The surface covered by the binder on shikimate 5-dehydrogenase from Enterobacteriaceae was largely hydrophobic, built from helices, neighbouring strands and loops, and dotted with charged side chains. The binder was a helical minibinder of 89 residues. All structures and binding outcomes came from computation, and none was measured.

Target sequence: MVISGNTRLIAHLGYPTASFKAPMIYNPWFVDQQVDVKVVPMGVRPEDYAAFIPPLFTMTNIIGALVTMPHKIATCDLVQRLSPTAAIAGACNAIRREADGSLSGDMFDGEGFVLGLRRKGFNPQGTRALVVGSGGWDRLSPPPSRRRGSAP

Starting binder: VDSFEDLLAEFLGSGDPDDAILRSILDPMMYGAPYLLRVDPEFRRKVENGELSDFDEDDAEDPEDLLERRFLKFMQRNIDLFLEIADEF

The predicted pose of the binder on its target:
């Protein structure tokens, strides 16, 4: 079955969506691993994004979100917690719902993939290039010095 | 480990399968592979020569290594897709 009422969803948030590549990898990967989850492109205009996020996560079959251009920075202000990586970057490419119902944001950069390749004897060149793969050119240079203030 | 979801829960230590699923696609594997194929000619050559197929799942040292081996086999089985994504702009 391609999609049923039991299927869990990952929202792939950005704008526009026509060039999204992540569903082309992740959905076949989930089929291969026999996991009933789908990554679904969801185009949200920048002016609508902040109002969209809270009700999205009231949906019972949304398990998380992938965030891309242009919403990565705005997401930092819409979640209750930031991972250390997201805080340093000033951007999120992922949102998940915590057990207490709050949202947390993260910034994944592919470092785990590079380390896994090295464990297996591959030695990819330009390892900092993976830091940029989803986030734009500023990952080829030092991260911005910006910090998010946190509420006590 | 009987299922992919159980494997993810063991690797992440959380017991929350939804968190495990999300982290499995974001952290280790999918952001890096098409980009690395695009920018690293030596890696691309090795993948095109089938070198990712050399990693037996039975040799995995821990749950993270098992996930990595499963993904590399998936990538090798679907190499034309990964190369198309890497070349597409």
């Amino acid at each position: 079955m391609v999609i049923s009422g039991n299927t869990r969803l990952i929202a792939h948030l950005g704008y526009p969506t026509a060039s999204f590549k992540a569903p082309m990898i992740y959905n076949p990967w989930f089929v291969d691993q026999q996991v009933d989850v789908k990554v679904v492109p969801m185009g949200v205009r920048p002016e609508d994004y902040a109002a969209f996020i809270p009700p999205l996560f009231t949906m019972t079959n949304i398990i998380g979100a992938l965030v891309t251009m242009p919403h990565k920075i705005a997401t930092c202000d819409l979640v209750q917690r930031l991972s250390p990586t997201a805080a340093i970057a000033g951007a999120c490419n992922a949102i998940r719902r915590e057990a207490d119902g709050s949202l947390s944001g993260d910034m994944f950069d592919g470092e785990g993939f590079v380390l896994g390749l090295r464990r297996k004897g591959f030695n990819p060149q330009g390892t900092r290039a993976l830091v940029v793969g989803s986030g734009g050119w500023d990952r080829l240079s030092p991260p911005p010095s910006r910090r998010r203030g946190s509420a006590p | 480990v009987d299922s992919f979801e159980d494997l993810l829960a063991e690797f992440l230590g959380s017991g929350d399968p939804d968190d495990a699923i999300l982290r499995s696609i974001l952290d280790p594997m999918m952001y890096g592979a098409p980009y690395l194929l695009r920018v690293d000619p030596e890696f691309r050559r090795k993948v095109e020569n089938g070198e990712l197929s050399d990693f037996d799942e039975d040799d995995a040292e821990d749950p993270e290594d098992l996930l990595e081996r499963r993904f590399l086999k998936f990538m090798q089985r679907n190499i034309d897709l990964f190369l198309e994504i890497a070349d597409e702009f």

Each mutant was built on and compared with the template, the best design so far.

The first mutant combined L22I, L36Y, R70P and F71L, and predicted binding worsened greatly. In the template, L22 lay against target I10 and R96, L36 against target P124, and F71 against target W29 and F113, while R70 hydrogen-bonded to target Q33. The mutant could not be placed reliably. Proline may have disrupted helix 5, but its effect was not isolated.

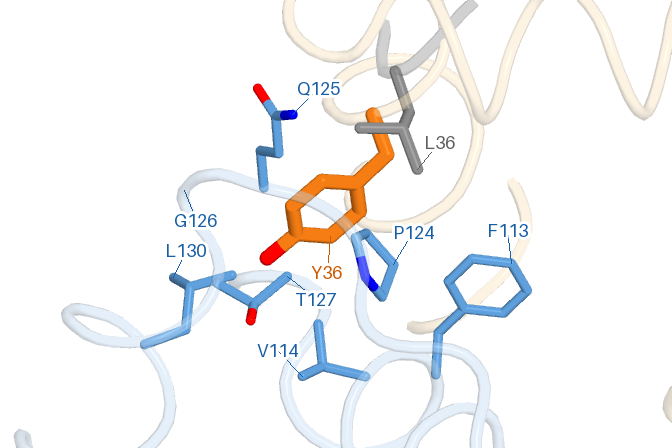
L36Y near target P124, Q125 and L130, with the old side chain gray, the new one orange and target residues blue. These views use one predicted model apiece and draw its polar contacts as dashes; the text goes by what most predictions agree on, which may be fewer bonds.

Together, A33V, R70F and I85Y pushed predicted binding far downward. A33 had touched target F113, and I85 had rested on target K21, M24 and I25. Larger side chains might have crowded these sites, though no dependable pose emerged to show it.

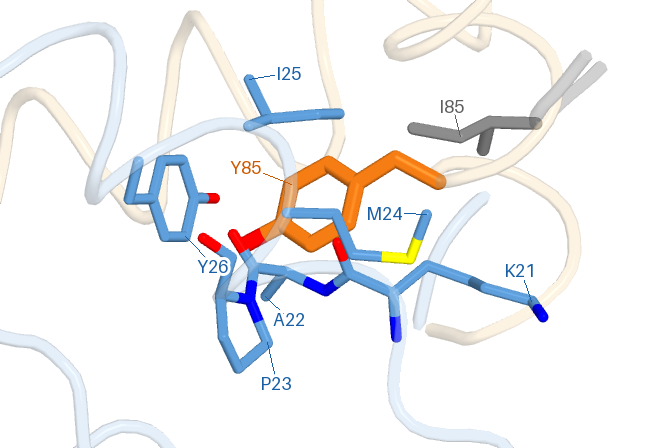
I85Y, laid onto the template's pose, near target K21, M24 and I25.

With L22F, I25V, L67F and E88D, the binder was predicted to grip the target better, and it became the template. On helix 2, F22 kept leucine's partners and added target I63, G64, A65, L66 and A94, suggesting that the ring filled spare room over the strands. V25 retained the backbone hydrogen bond to target Y26 and reached target I10. On helix 5, F67 settled against target W29, while D88 lost the salt bridge to target K21. No mutation could be credited alone.

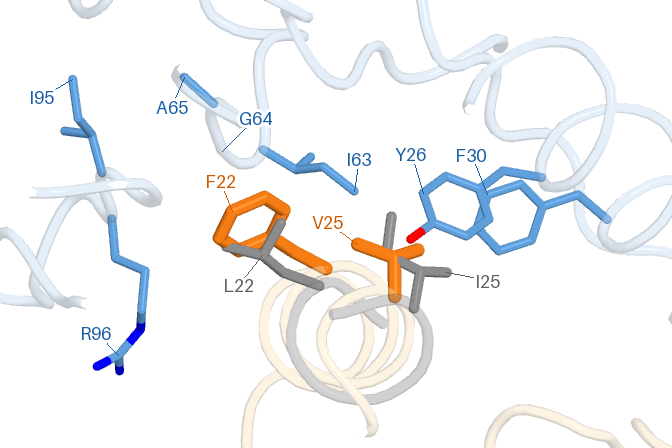
L22F and I25V among target Y26, F30, I63 and R96.

The affinity of the A33W, F67W, L72E and F89D mutant was estimated to be lower than the template's. In a shifted pose, W33 reached target K120 and E72 formed a salt bridge with it. However, W67 only grazed target W29, and D89 gave up phenylalanine's contact with target K21. The new charge pairing apparently did not repay the lost packing.

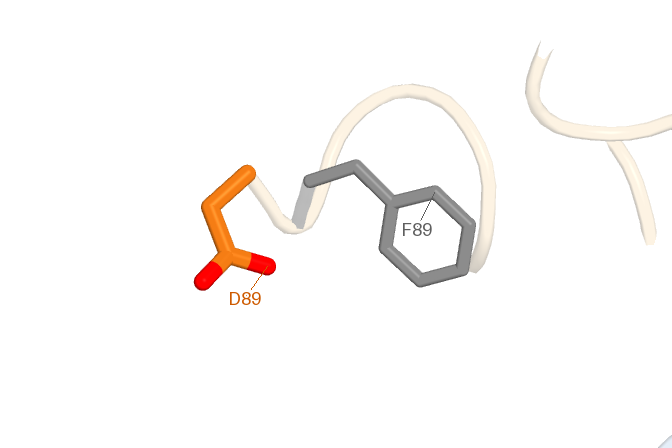
F89D, with the old binder laid onto the new pose and no target residue close enough to draw.

F4V, F55V and R70S were jointly annotated as strongly affinity-reducing in the prediction. V4 no longer reached target W29, and V55 lost target F122, while S70 remained as marginal as arginine had been. Removing aromatic bulk plausibly loosened the fit.

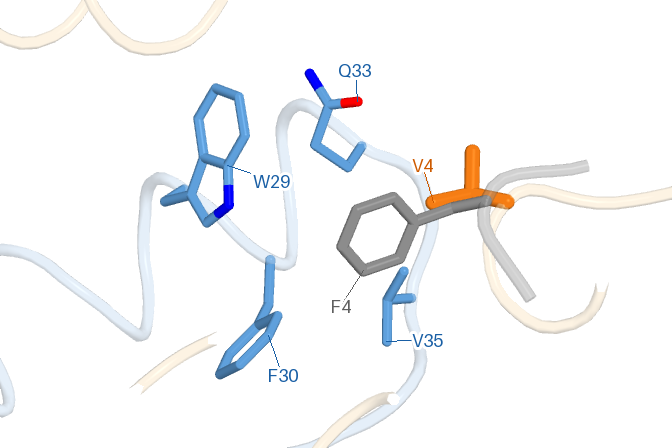
F4V beside target W29, Q33 and V35.

The R23G, D40E, F55I and F74I mutant lost much of its predicted affinity. R23 had sat against the like-charged target R96, D40 had hydrogen-bonded to the backbone of target Q125, and F74 had covered target P28, W29 and D32. The new pose was uncertain, so a glycine-weakened helix and the missing rings remained only possible causes.

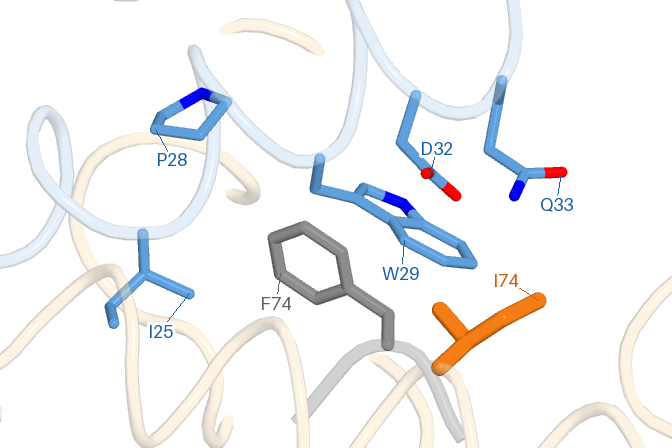
F74I, laid onto the template's pose, near target P28, W29 and D32.

Next came V25F, D62T and R70F, for which modelled binding worsened sharply. V25 had nestled among target I10, Y26, F30 and L66, where phenylalanine may have been too large. Threonine could not reproduce the salt bridge from D62 to target R119. No trustworthy pose was available to separate these explanations.

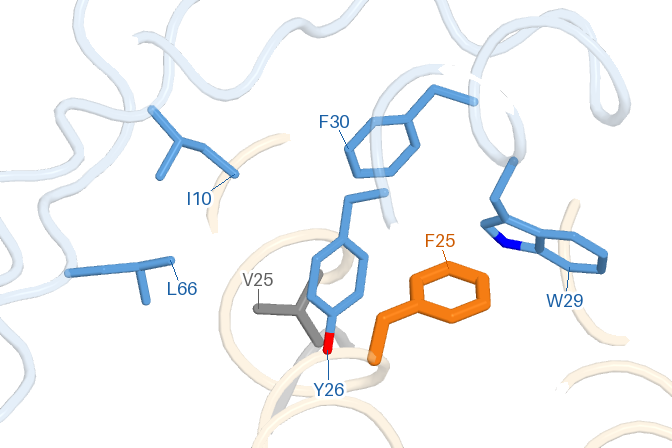
V25F among target I10, Y26, F30 and L66.

E61N, D62N and E68M moved computed binding downward. Both loop asparagines forfeited salt bridges to target R119, and M68 traded a salt bridge with target K120 for contact with target F113 and L117. The pose shifted, consistent with the acidic residues having helped to orient the binder.

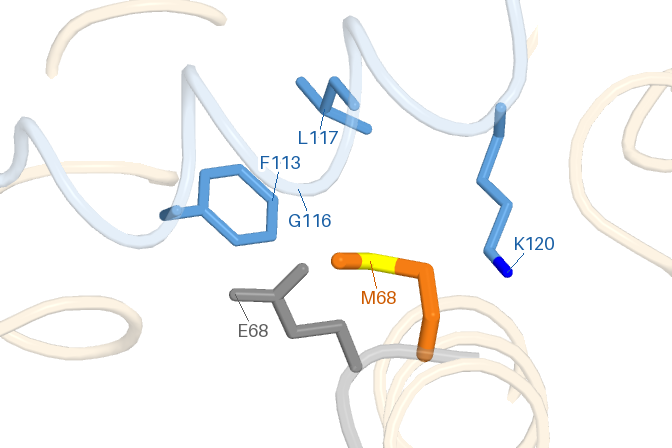
E68M near target F113, L117 and K120.

With D27R, S53A and F82M, the modelled grip improved, and all three mutations entered the template. R27 only brushed target W137, A53 made no lasting contact, and M82 lost phenylalanine's contact with target I25, so these sites did not explain the gain. Elsewhere, binder P28 met target W137, and binder Y31 met target I25 and G136, suggesting an indirect adjustment of helix 3.

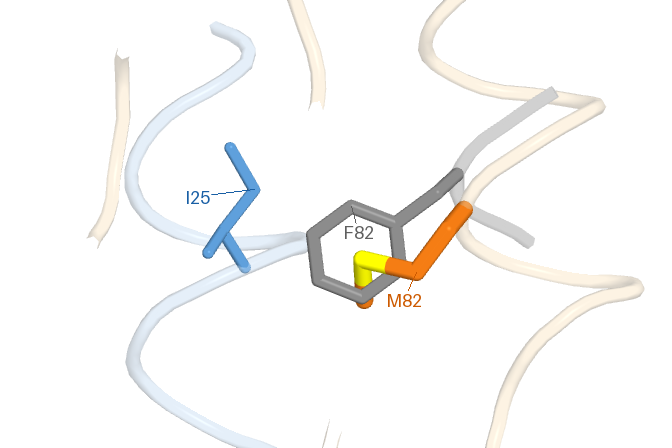
F82M near target I25.

For F55L, estimated affinity was higher than the template's, and the mutation was kept. This loop residue stayed against target K120 but let go of target F122. Binder Y35 gained contact with target L130, and binder D65 a salt bridge to target R119. Leucine may have let its surroundings settle while still covering the lysine's hydrocarbon stem.

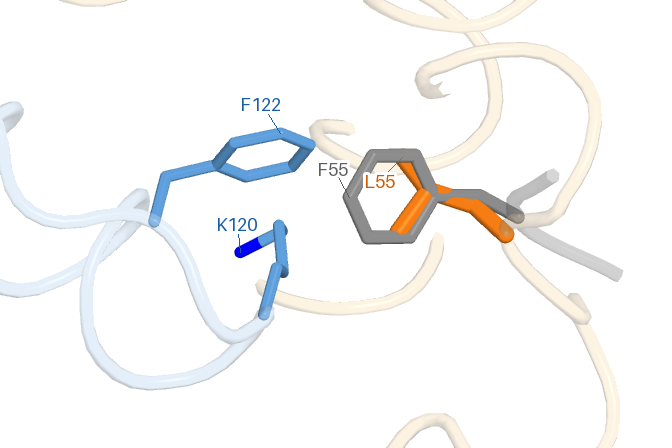
F55L beside target K120 and F122.

The prediction marked P28T, D40F and D88E as affinity-reducing. The pose moved, and T28 hydrogen-bonded to target Y26. F40 leaned on target P124 but lost the hydrogen bond to target Q125. E88 scarcely reached target K21, with which D88 in this template had formed a salt bridge and a backbone hydrogen bond. Those polar losses may have outweighed the gains.

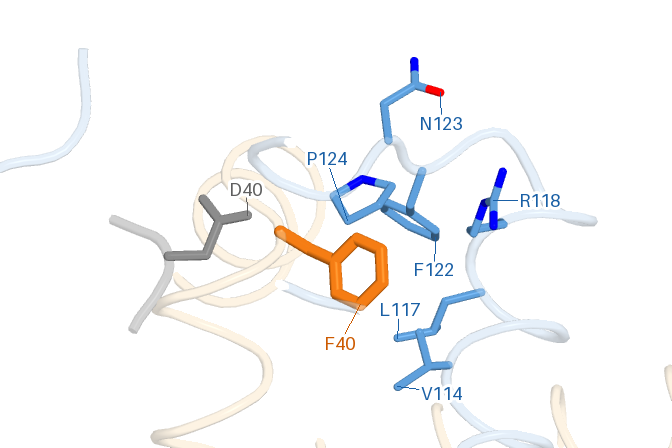
D40F near target F122, N123 and P124, with the old binder laid onto the new pose.

The F71L mutant lost a great deal of predicted affinity. From helix 5, F71 had spanned target I25 and W29, whereas leucine touched only the tryptophan. As a lone mutation, it suggested that the ring's reach and flat face mattered beyond simple hydrophobicity.

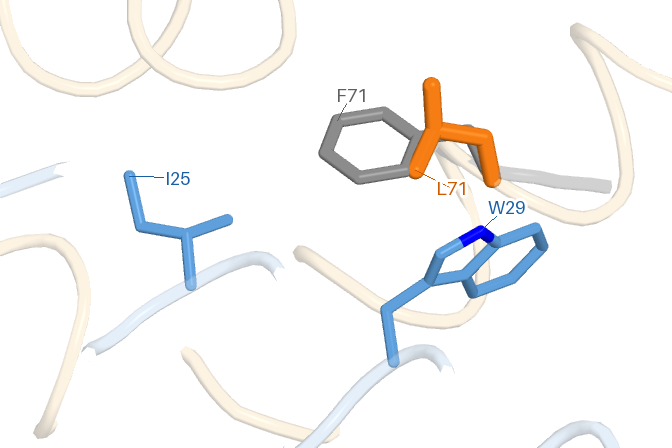
F71L beside target I25 and W29.

When I21V, L26E, D40K and E61I were combined, computed binding worsened greatly. I21 had contacted target F30, V35, V37 and I63, and L26 had lain against target A94 and F108, probably a poor setting for a carboxylate. The acids that engaged target Q125 and R119 were also gone. The mutant's placement remained unresolved.

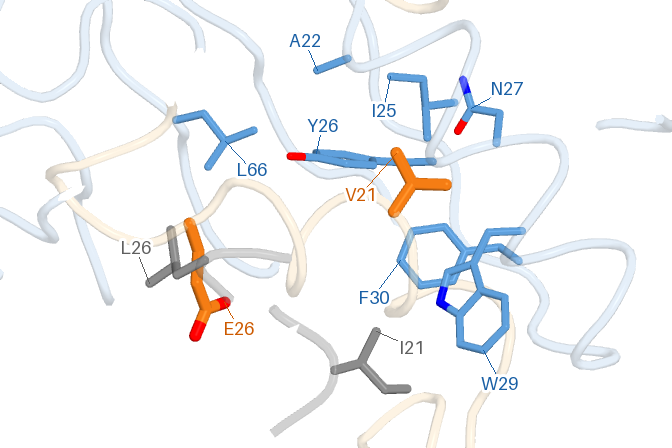
I21V and L26E, laid onto the template's pose, with target Y26, W29, F30 and L66.

On its own, E5W pushed predicted binding downward. On helix 1, a salt bridge to target R8 gave way to contact with target V35, and binder F4 lost its hold on target W29, Q33 and V35. The bulky indole seemed to have displaced its neighbour.

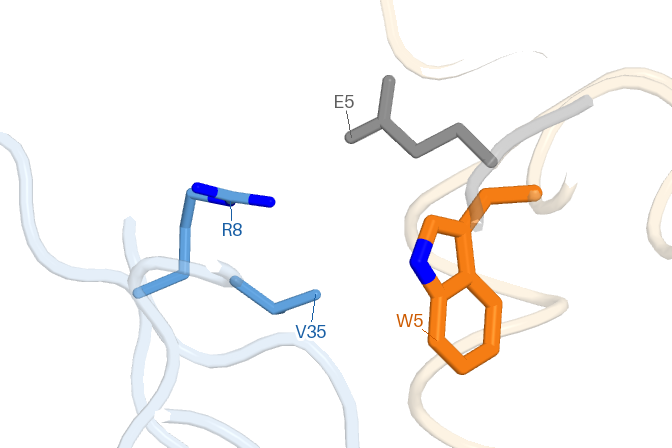
E5W near target R8 and V35.

With L55Q, the binder was expected to grip the target far worse. Glutamine made only glancing contact with target K120, and binder M29 and Y31 lost target G116 and A22, respectively. Since leucine had outperformed both phenylalanine and glutamine, the position appeared to prefer a medium-sized nonpolar side chain.

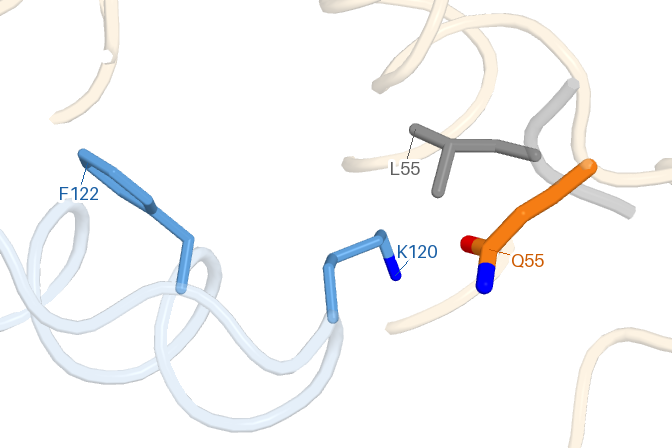
L55Q beside target K120 and F122.

The affinity of the F4W, V39A and L72V mutant was estimated to be far below the template's. W4 lost target W29, A39 lost target L130, and V72 only skimmed target F113 and L117, where leucine had pressed against target L117 and K120. Thinner packing was a likely cause, though the three effects could not be separated.

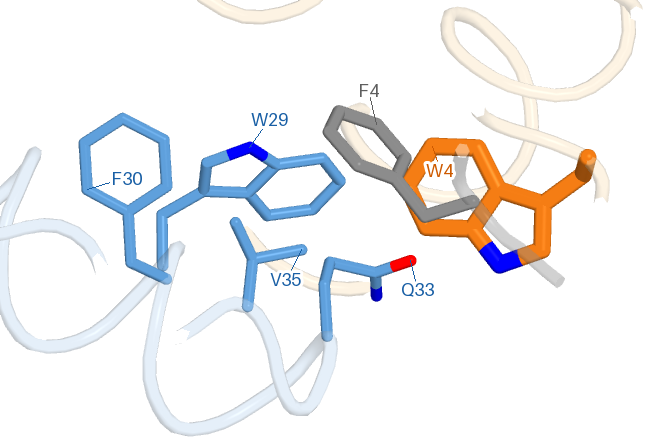
F4W near target W29, Q33 and V35.

The best design overall was the template established by F55L, carrying L22F, I25V, D27R, S53A, F55L, L67F, F82M and E88D. It was predicted to bind far better than the starting binder, with a confidently modelled interface.

Final binder: VDSFEDLLAEFLGSGDPDDAIFRSVLRPMMYGAPYLLRVDPEFRRKVENGELADLDEDDAEDPEDLFERRFLKFMQRNIDLMLEIADDF

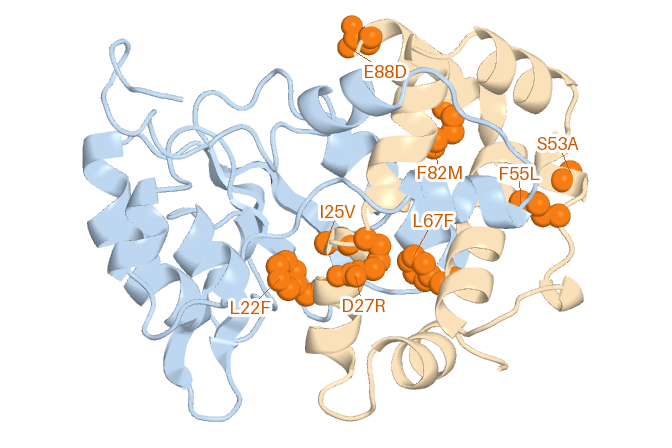
The final complex, with the target pale blue, the binder pale orange and side chains that differ from the start as orange spheres.

The predictions favored a closely fitted hydrophobic interface. Single mutations gave the clearest support to phenylalanine at binder position 71 across target I25 and W29, leucine at 55 against target K120, and glutamate over tryptophan at 5, facing target R8. Combined mutations pointed less firmly to binder F22 over the target strands, flanked by aliphatic I21, V25 and L26; to binder F4, F67 and F74 around target W29; and to binder L72 against target L117. They also favored acids at binder positions 61, 62 and 68 opposite target R119 and K120, and aspartates at 40 and 88 for target Q125 and K21. Changes to avoid, by the same predictions, were trimming the rings around target W29, making nonpolar contacts polar, neutralizing those acids and, more tentatively, adding bulk at binder positions 25, 33 or 85 or placing proline within helix 5.